Engineer: The target is the phage gp6-like head-tail connector protein from Bacillus.

Target sequence: MLEEVKRYLRIDGDEEDQDIESFINTAKQDLIDAGVNENRLVTDLGKTAIKIIVGSLYDGEESKLSKTLLNIITKLKYCGEAP

Starting minibinder: SARRKKRERKLGLLNLTSEAIDLIIDQIKQMPAFSPKEIEELEAMADELKRAAADAIESNLSDEELDEAIDEHGNMLERLADKIFGIIDRAARQ

In silico complex, binder last:
Amino acid sequence: MLEEVKRYLRIDGDEEDQDIESFINTAKQDLIDAGVNENRLVTDLGKTAIKIIVGSLYDGEESKLSKTLLNIITKLKYCGEAP
Amino acid sequence: SARRKKRERKLGLLNLTSEAIDLIIDQIKQMPAFSPKEIEELEAMADELKRAAADAIESNLSDEELDEAIDEHGNMLERLADKIFGIIDRAARQ
Repeated sequence: MLEEVKRYLRIDGDEEDQDIESFINTAKQDLIDAGVNENRLVTDLGKTAIKIIVGSLYDGEESKLSKTLLNIITKLKYCGEAP
Repeated sequence: SARRKKRERKLGLLNLTSEAIDLIIDQIKQMPAFSPKEIEELEAMADELKRAAADAIESNLSDEELDEAIDEHGNMLERLADKIFGIIDRAARQ
């Protein structure tokens, strides 16, 4: 997960790896708290949601686009989409 | 530079959004709440969003124009979200 997030953020070094891992863990917990099943965090949509949240944390800002996309992803997981 | 990397992250967000929309549509197609007609309408809205994102990525937009494009893209996505949520909420009242 760390390397996928670094590619999305355009981060080349490893100096921020500890901070990025902390952001990833925060994002996972935020999604679990919002009702996303933990085993769905490894899916492509789950990973997308993690990237969106980490990007907002890293830049310290959240766009309407990011917020809306996350709302859709969370709503779909909350409605009980089964395996 | 830091400014150029932040600009690249904004372009990356538009691209990530297009990828996410494909995944969202694929998941919706598996949900009984959505009729084939509703799925067709959502696909048309999704195609419009992806086309707008591609246009923004391929243009040499200024930083200000890119911010405006991201805001407009958010407005377009809100309309798609409203339709999805409306269908889910109607189904939940069953």

Analyst: Every structure and outcome discussed here is computed, not measured.

Engineer: The first mutant is A20M/M31A. Binder Ala20 rests on target Leu69, while Met31, in a loop, grazes target Leu76. What happens?

Analyst: It comes out far behind the starting design in the prediction. Met20 reaches target Leu45, Thr48, Ile52, Leu69 and Ile73, and Ala31 skims target Cys79. Methionine may crowd a space suited to alanine, though either mutation could be responsible.

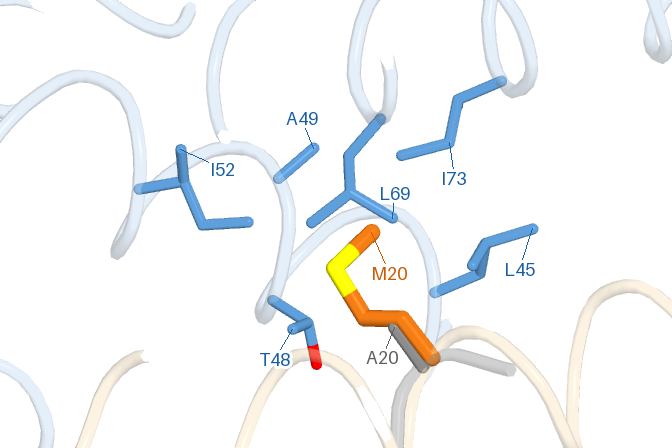
A20M, with the old side chain gray, the new one orange, and target residues including Leu45, Ile52 and Leu69 blue. Throughout, dashed lines are the polar contacts of just the one model drawn; the text follows the consensus of the predictions, so the two can differ.

Engineer: What about I70G? That isoleucine, in helix 3, leans on target Leu65.

Analyst: The prediction puts it behind. Gly70 has no steady target contact, and binder Gln27 loses target Leu76. Glycine probably both uncovers a hydrophobic surface and loosens the helix.

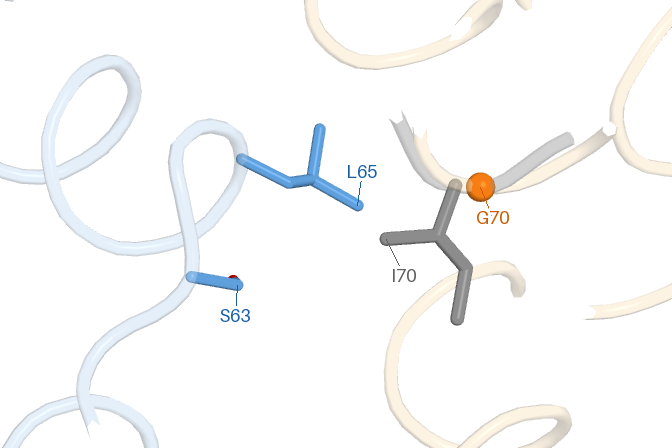
I70G beside target Ser63 and Leu65.

Engineer: L13S/I24W changes helix 1, where Leu13 meets target Leu65 and Ile24 meets target Ile72 and Leu76.

Analyst: That comes out far behind. Ser13 only brushes target Tyr8 and Leu65, while Trp24 keeps the isoleucine's partners. A small polar serine may leave a hydrophobic gap, and tryptophan may be too bulky, but their effects aren't separated.

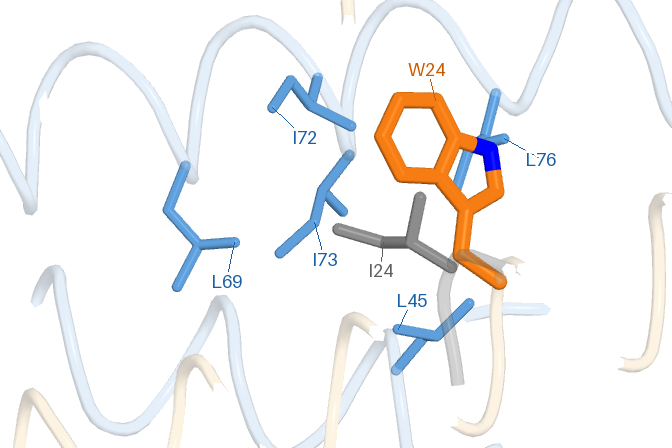
I24W near target Ile72, Ile73 and Leu76.

Engineer: And A81F, where helix 3 sits against target Ile72?

Analyst: It comes out about level with the running best, so the starting design stays. Phe81 touches target Asn71, Ile72 and Lys75, while binder Phe85 trades target Asn71 for Leu76. The added ring seems to redistribute packing without improving it.

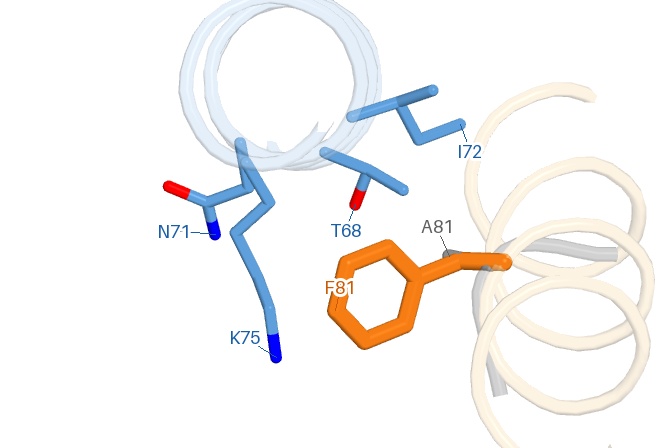
A81F with target Asn71, Ile72 and Lys75.

Engineer: G12M/A81V changes that same alanine along with Gly12, which hardly reaches target Tyr8 from helix 1.

Analyst: This mutant falls behind in the prediction. Met12 lies against target Tyr8 and Val81 against target Thr68 and Ile72, but binder Leu77 loses its contact with Ile72. Valine branches close to the backbone and might disturb helix 3, although methionine could also carry the cost.

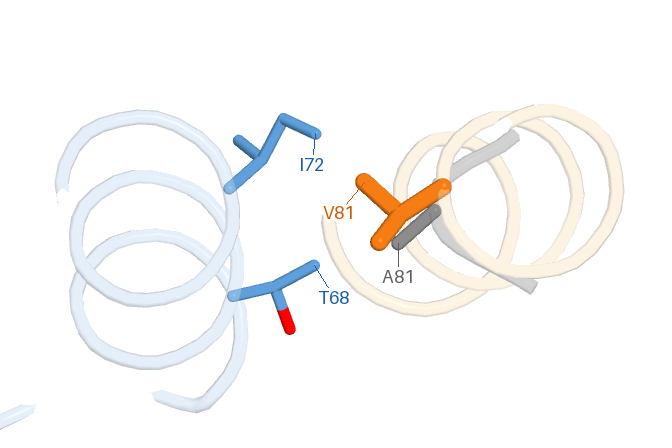
A81V against target Thr68 and Ile72.

Engineer: How does L13I fare, replacing the leucine on target Leu65?

Analyst: It comes out behind. Ile13 still touches target Leu65, while binder Gln27 loses target Leu76. The two side chains are the same size, so shape or isoleucine's weaker preference for helices is the likely cause.

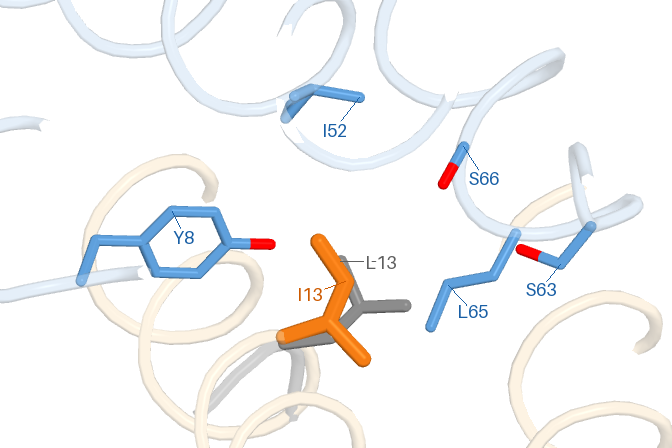
L13I near target Ile52, Leu65 and Ser66.

Engineer: And L13F, at that same contact with target Leu65?

Analyst: It comes out ahead in the prediction and becomes the running best. Phe13 spans target Ile52, Leu65 and Ser66, and binder Thr17 also picks up Leu65, though binder Arg9 loses a hydrogen bond to the backbone of target Leu9. The broad ring probably fills a largely hydrophobic hollow that the smaller side chains leave partly empty.

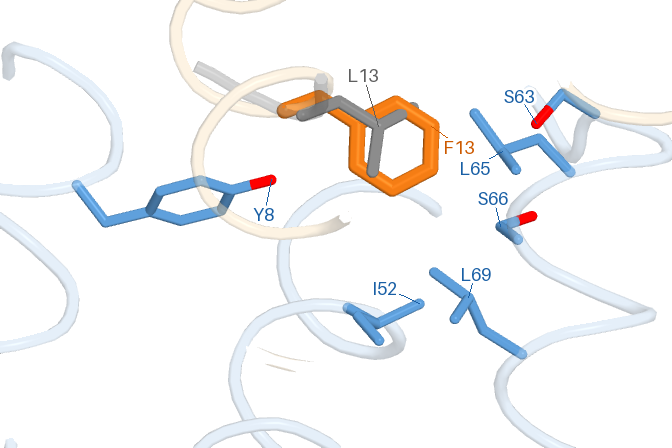
L13F among target Ile52, Leu65, Ser66 and Leu69.

Engineer: E8W/F13L exchanges that ring and also Glu8, a helix 1 residue grazing target Arg10.

Analyst: The pair comes out behind the running best. Trp8 lies on target Arg10, while Leu13 keeps only target Leu65. Given the result for L13F alone, losing the ring is the likely cost, and tryptophan doesn't make up for it.

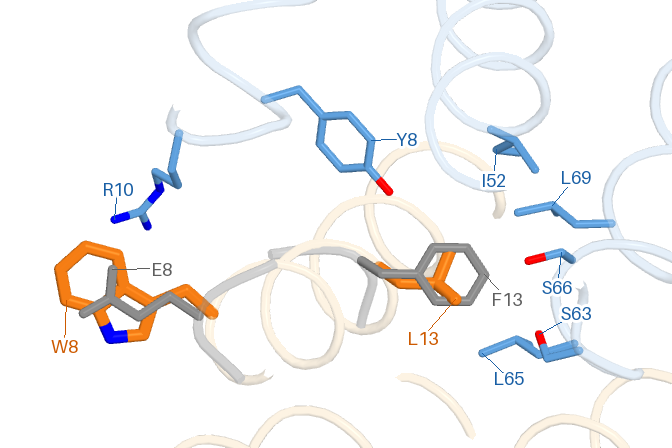
E8W/F13L with target Arg10, Ile52 and Leu65.

Engineer: Next is G12A/A53I. Gly12 scarcely meets target Tyr8, and Ala53, in helix 2, has no steady target contact.

Analyst: The prediction places it ahead, so both mutations join L13F in the running best. Ala12 settles against target Tyr8, while Ile53 still has no steady partner on the target. Alanine plausibly adds a snug methyl contact and steadies helix 1, but Ile53 could act through the binder's fold, so neither gets sole credit.

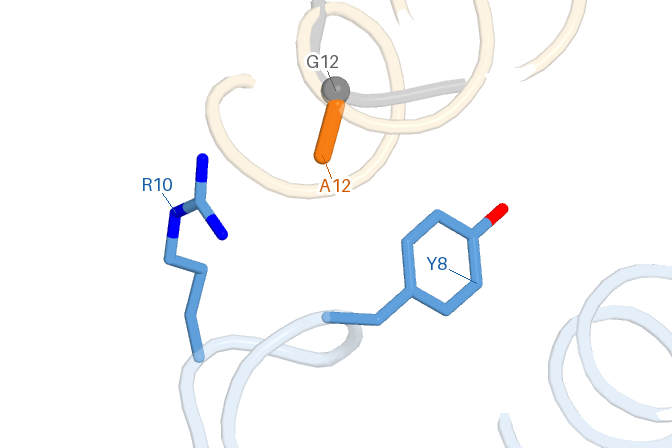
G12A beside target Tyr8 and Arg10.

Engineer: What of Q27L/E78Q? Gln27, in helix 1, touches target Leu76 and hydrogen-bonds to its backbone. Glu78, in helix 3, lies against target Lys64 and Thr68.

Analyst: It comes out about even and isn't kept. Leu27 retains the packing without the hydrogen bond, while Gln78 touches target Lys64 and hydrogen-bonds to Thr68. Both changes may be mild, or they may cancel.

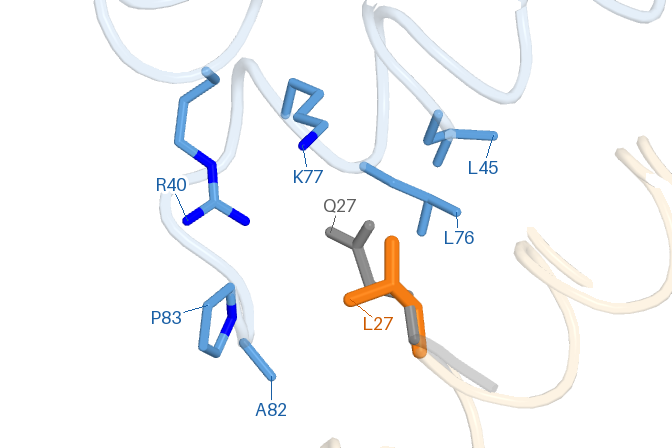
Q27L near target Leu45, Leu76 and Lys77.

Engineer: L16Y alters a helix 1 leucine lying among target Tyr8, Thr48 and Lys51.

Analyst: It lands far behind in the prediction. Tyr16 keeps those partners and even hydrogen-bonds to target Thr48, so the contacts don't explain the drop. Perhaps the rigid ring and its hydroxyl fit the site less comfortably than leucine.

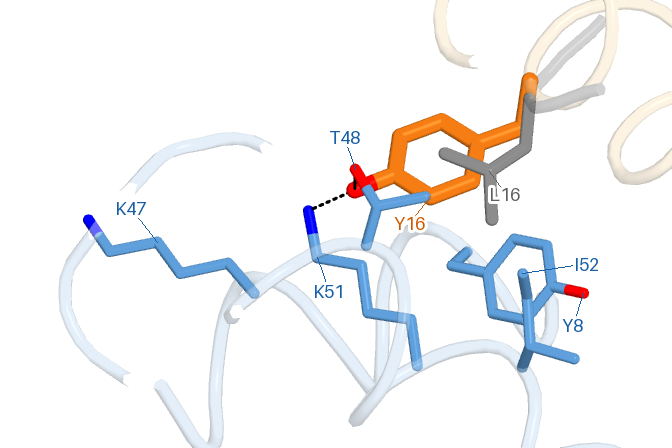
L16Y among target Tyr8, Thr48 and Lys51.

Engineer: And T17L next door, where threonine touches target Leu65 and Leu69?

Analyst: That also comes out far behind. Leu17 keeps both partners, but binder Ile70 and His73 lose target Leu65. The longer side chain may push helix 3 off a patch that the two helices share.

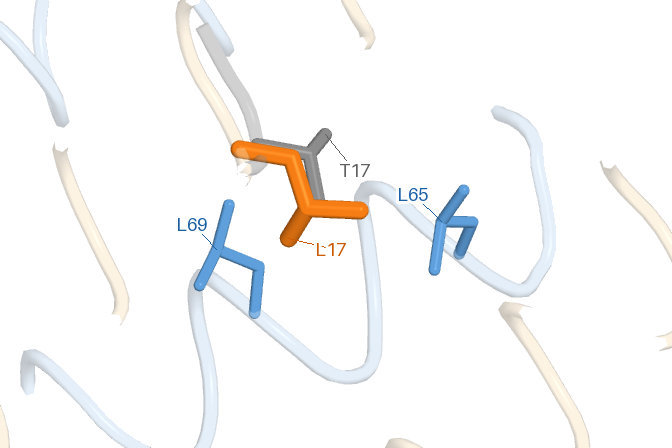
T17L against target Leu65 and Leu69.

Engineer: In A12I/I24W, the alanine starts on target Tyr8, and the isoleucine on target Ile72, Ile73 and Leu76.

Analyst: The prediction leaves it far behind. Ile12 stays on target Tyr8 and Trp24 adds target Leu45 and Leu69, but binder Leu16 loses target Lys51 and binder Leu23 loses target Asp44. Extra bulk may shift helix 1. Both mutants containing I24W fare poorly, though neither isolates it.

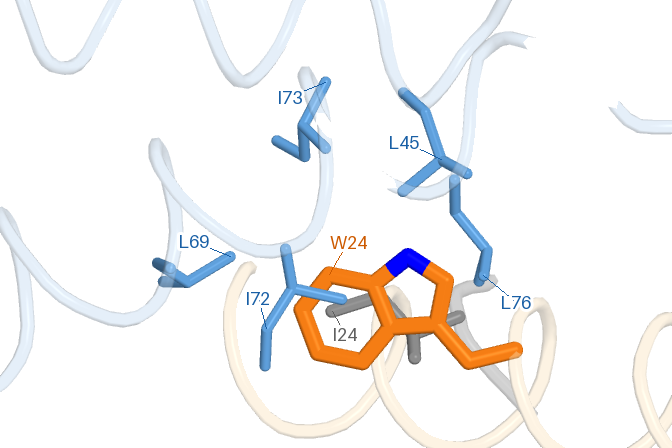
I24W among target Leu45, Leu69, Ile72 and Leu76.

Engineer: L77T/D89Y changes helix 3. Leu77 contacts target Leu65, Thr68, Leu69 and Ile72, and Asp89 forms a salt bridge with target Lys75.

Analyst: It comes out far behind, and the modelled placement is too uncertain for new contacts to be read. Threonine brings a hydroxyl to a hydrophobic patch and suits helices less well, while tyrosine removes the charge that pairs with the lysine. Either could matter.

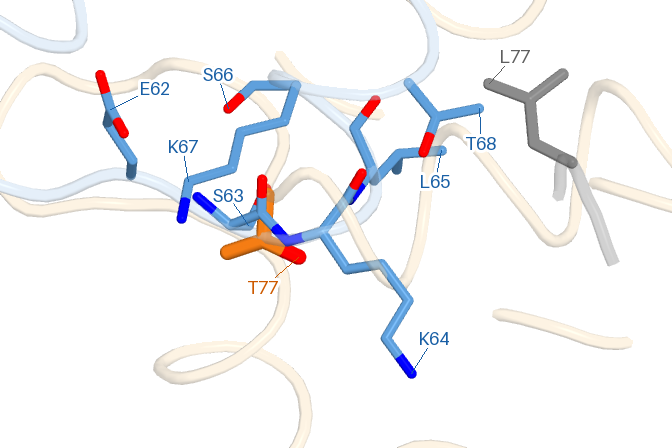
L77T, overlaid on the earlier design's pose, near target Lys64, Leu65 and Thr68.

Engineer: L77A/I88M replaces the same leucine, plus Ile88, which rests on target Lys75 farther along helix 3.

Analyst: This one is roughly level in the prediction, and the running best stays. Ala77 touches only target Thr68, Met88 reaches target Cys79, and binder Ile84 picks up target Ile72. Leucine's bulk seems dispensable here, although the new contacts may be compensating.

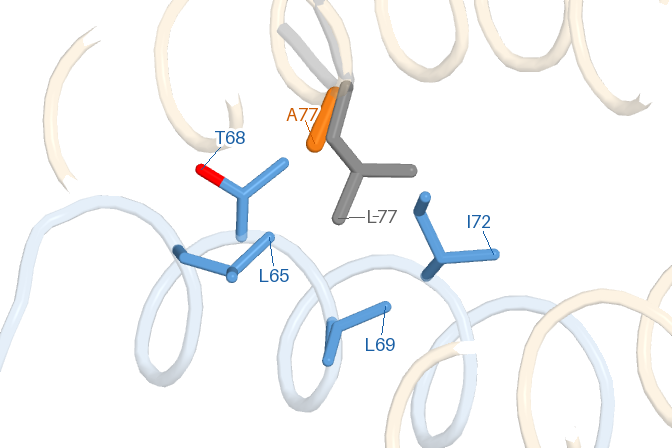
L77A with target Leu65, Thr68, Leu69 and Ile72.

Engineer: What about R9W? Arg9, in helix 1, lies along target Leu9 and Tyr58 and forms a salt bridge with target Asp59.

Analyst: It comes out behind. Trp9 touches target Leu9 and Asp59 but loses Tyr58. Binder Lys6 takes over the salt bridge, while binder Lys5 loses its own with target Asp12. Arginine probably suits this spot because it offers both a long stem for packing and a positive tip.

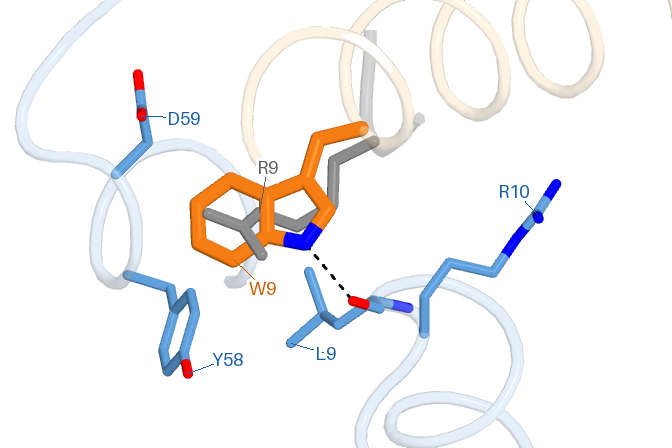
R9W near target Leu9, Tyr58 and Asp59.

Engineer: Which design is best overall?

Analyst: The one carrying G12A/L13F/A53I, which comes out far ahead of the start and has a confidently predicted interface.

Its sequence: SARRKKRERKLAFLNLTSEAIDLIIDQIKQMPAFSPKEIEELEAMADELKRAIADAIESNLSDEELDEAIDEHGNMLERLADKIFGIIDRAARQ

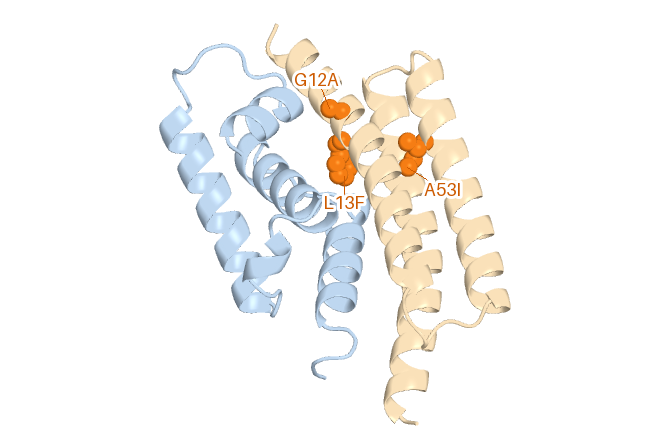
The final complex, with the target pale blue, the binder pale orange, and the G12A/L13F/A53I side chains as orange spheres.

Engineer: So what does this target want from a binder?

Analyst: The predictions favor helices 1 and 3 jointly covering the hydrophobic strip of target Leu65, Leu69, Ile72 and Leu76. On the binder, the clearest preference is phenylalanine at position 13, over leucine or isoleucine. Around it they favor keeping Leu16, a compact Thr17 and a hydrophobic Ile70. Paired mutations suggest, less firmly, alanine at 12 and 20 and isoleucine at 24.

At the edges, the favored design pairs binder Lys5, Lys6 and Arg9 with target Asp12, Glu61 and Asp59, and binder Asp89 with target Lys75, though only Arg9 is changed alone. Binder positions 27, 77, 78, 81 and 88 tolerate some substitutions without gain.

The predictions argue against glycine at 70, tryptophan at 9, and added bulk at 16, 17 and probably 20 and 24. A side chain that touches more of the target doesn't necessarily improve predicted binding, especially when its neighbors lose their contacts.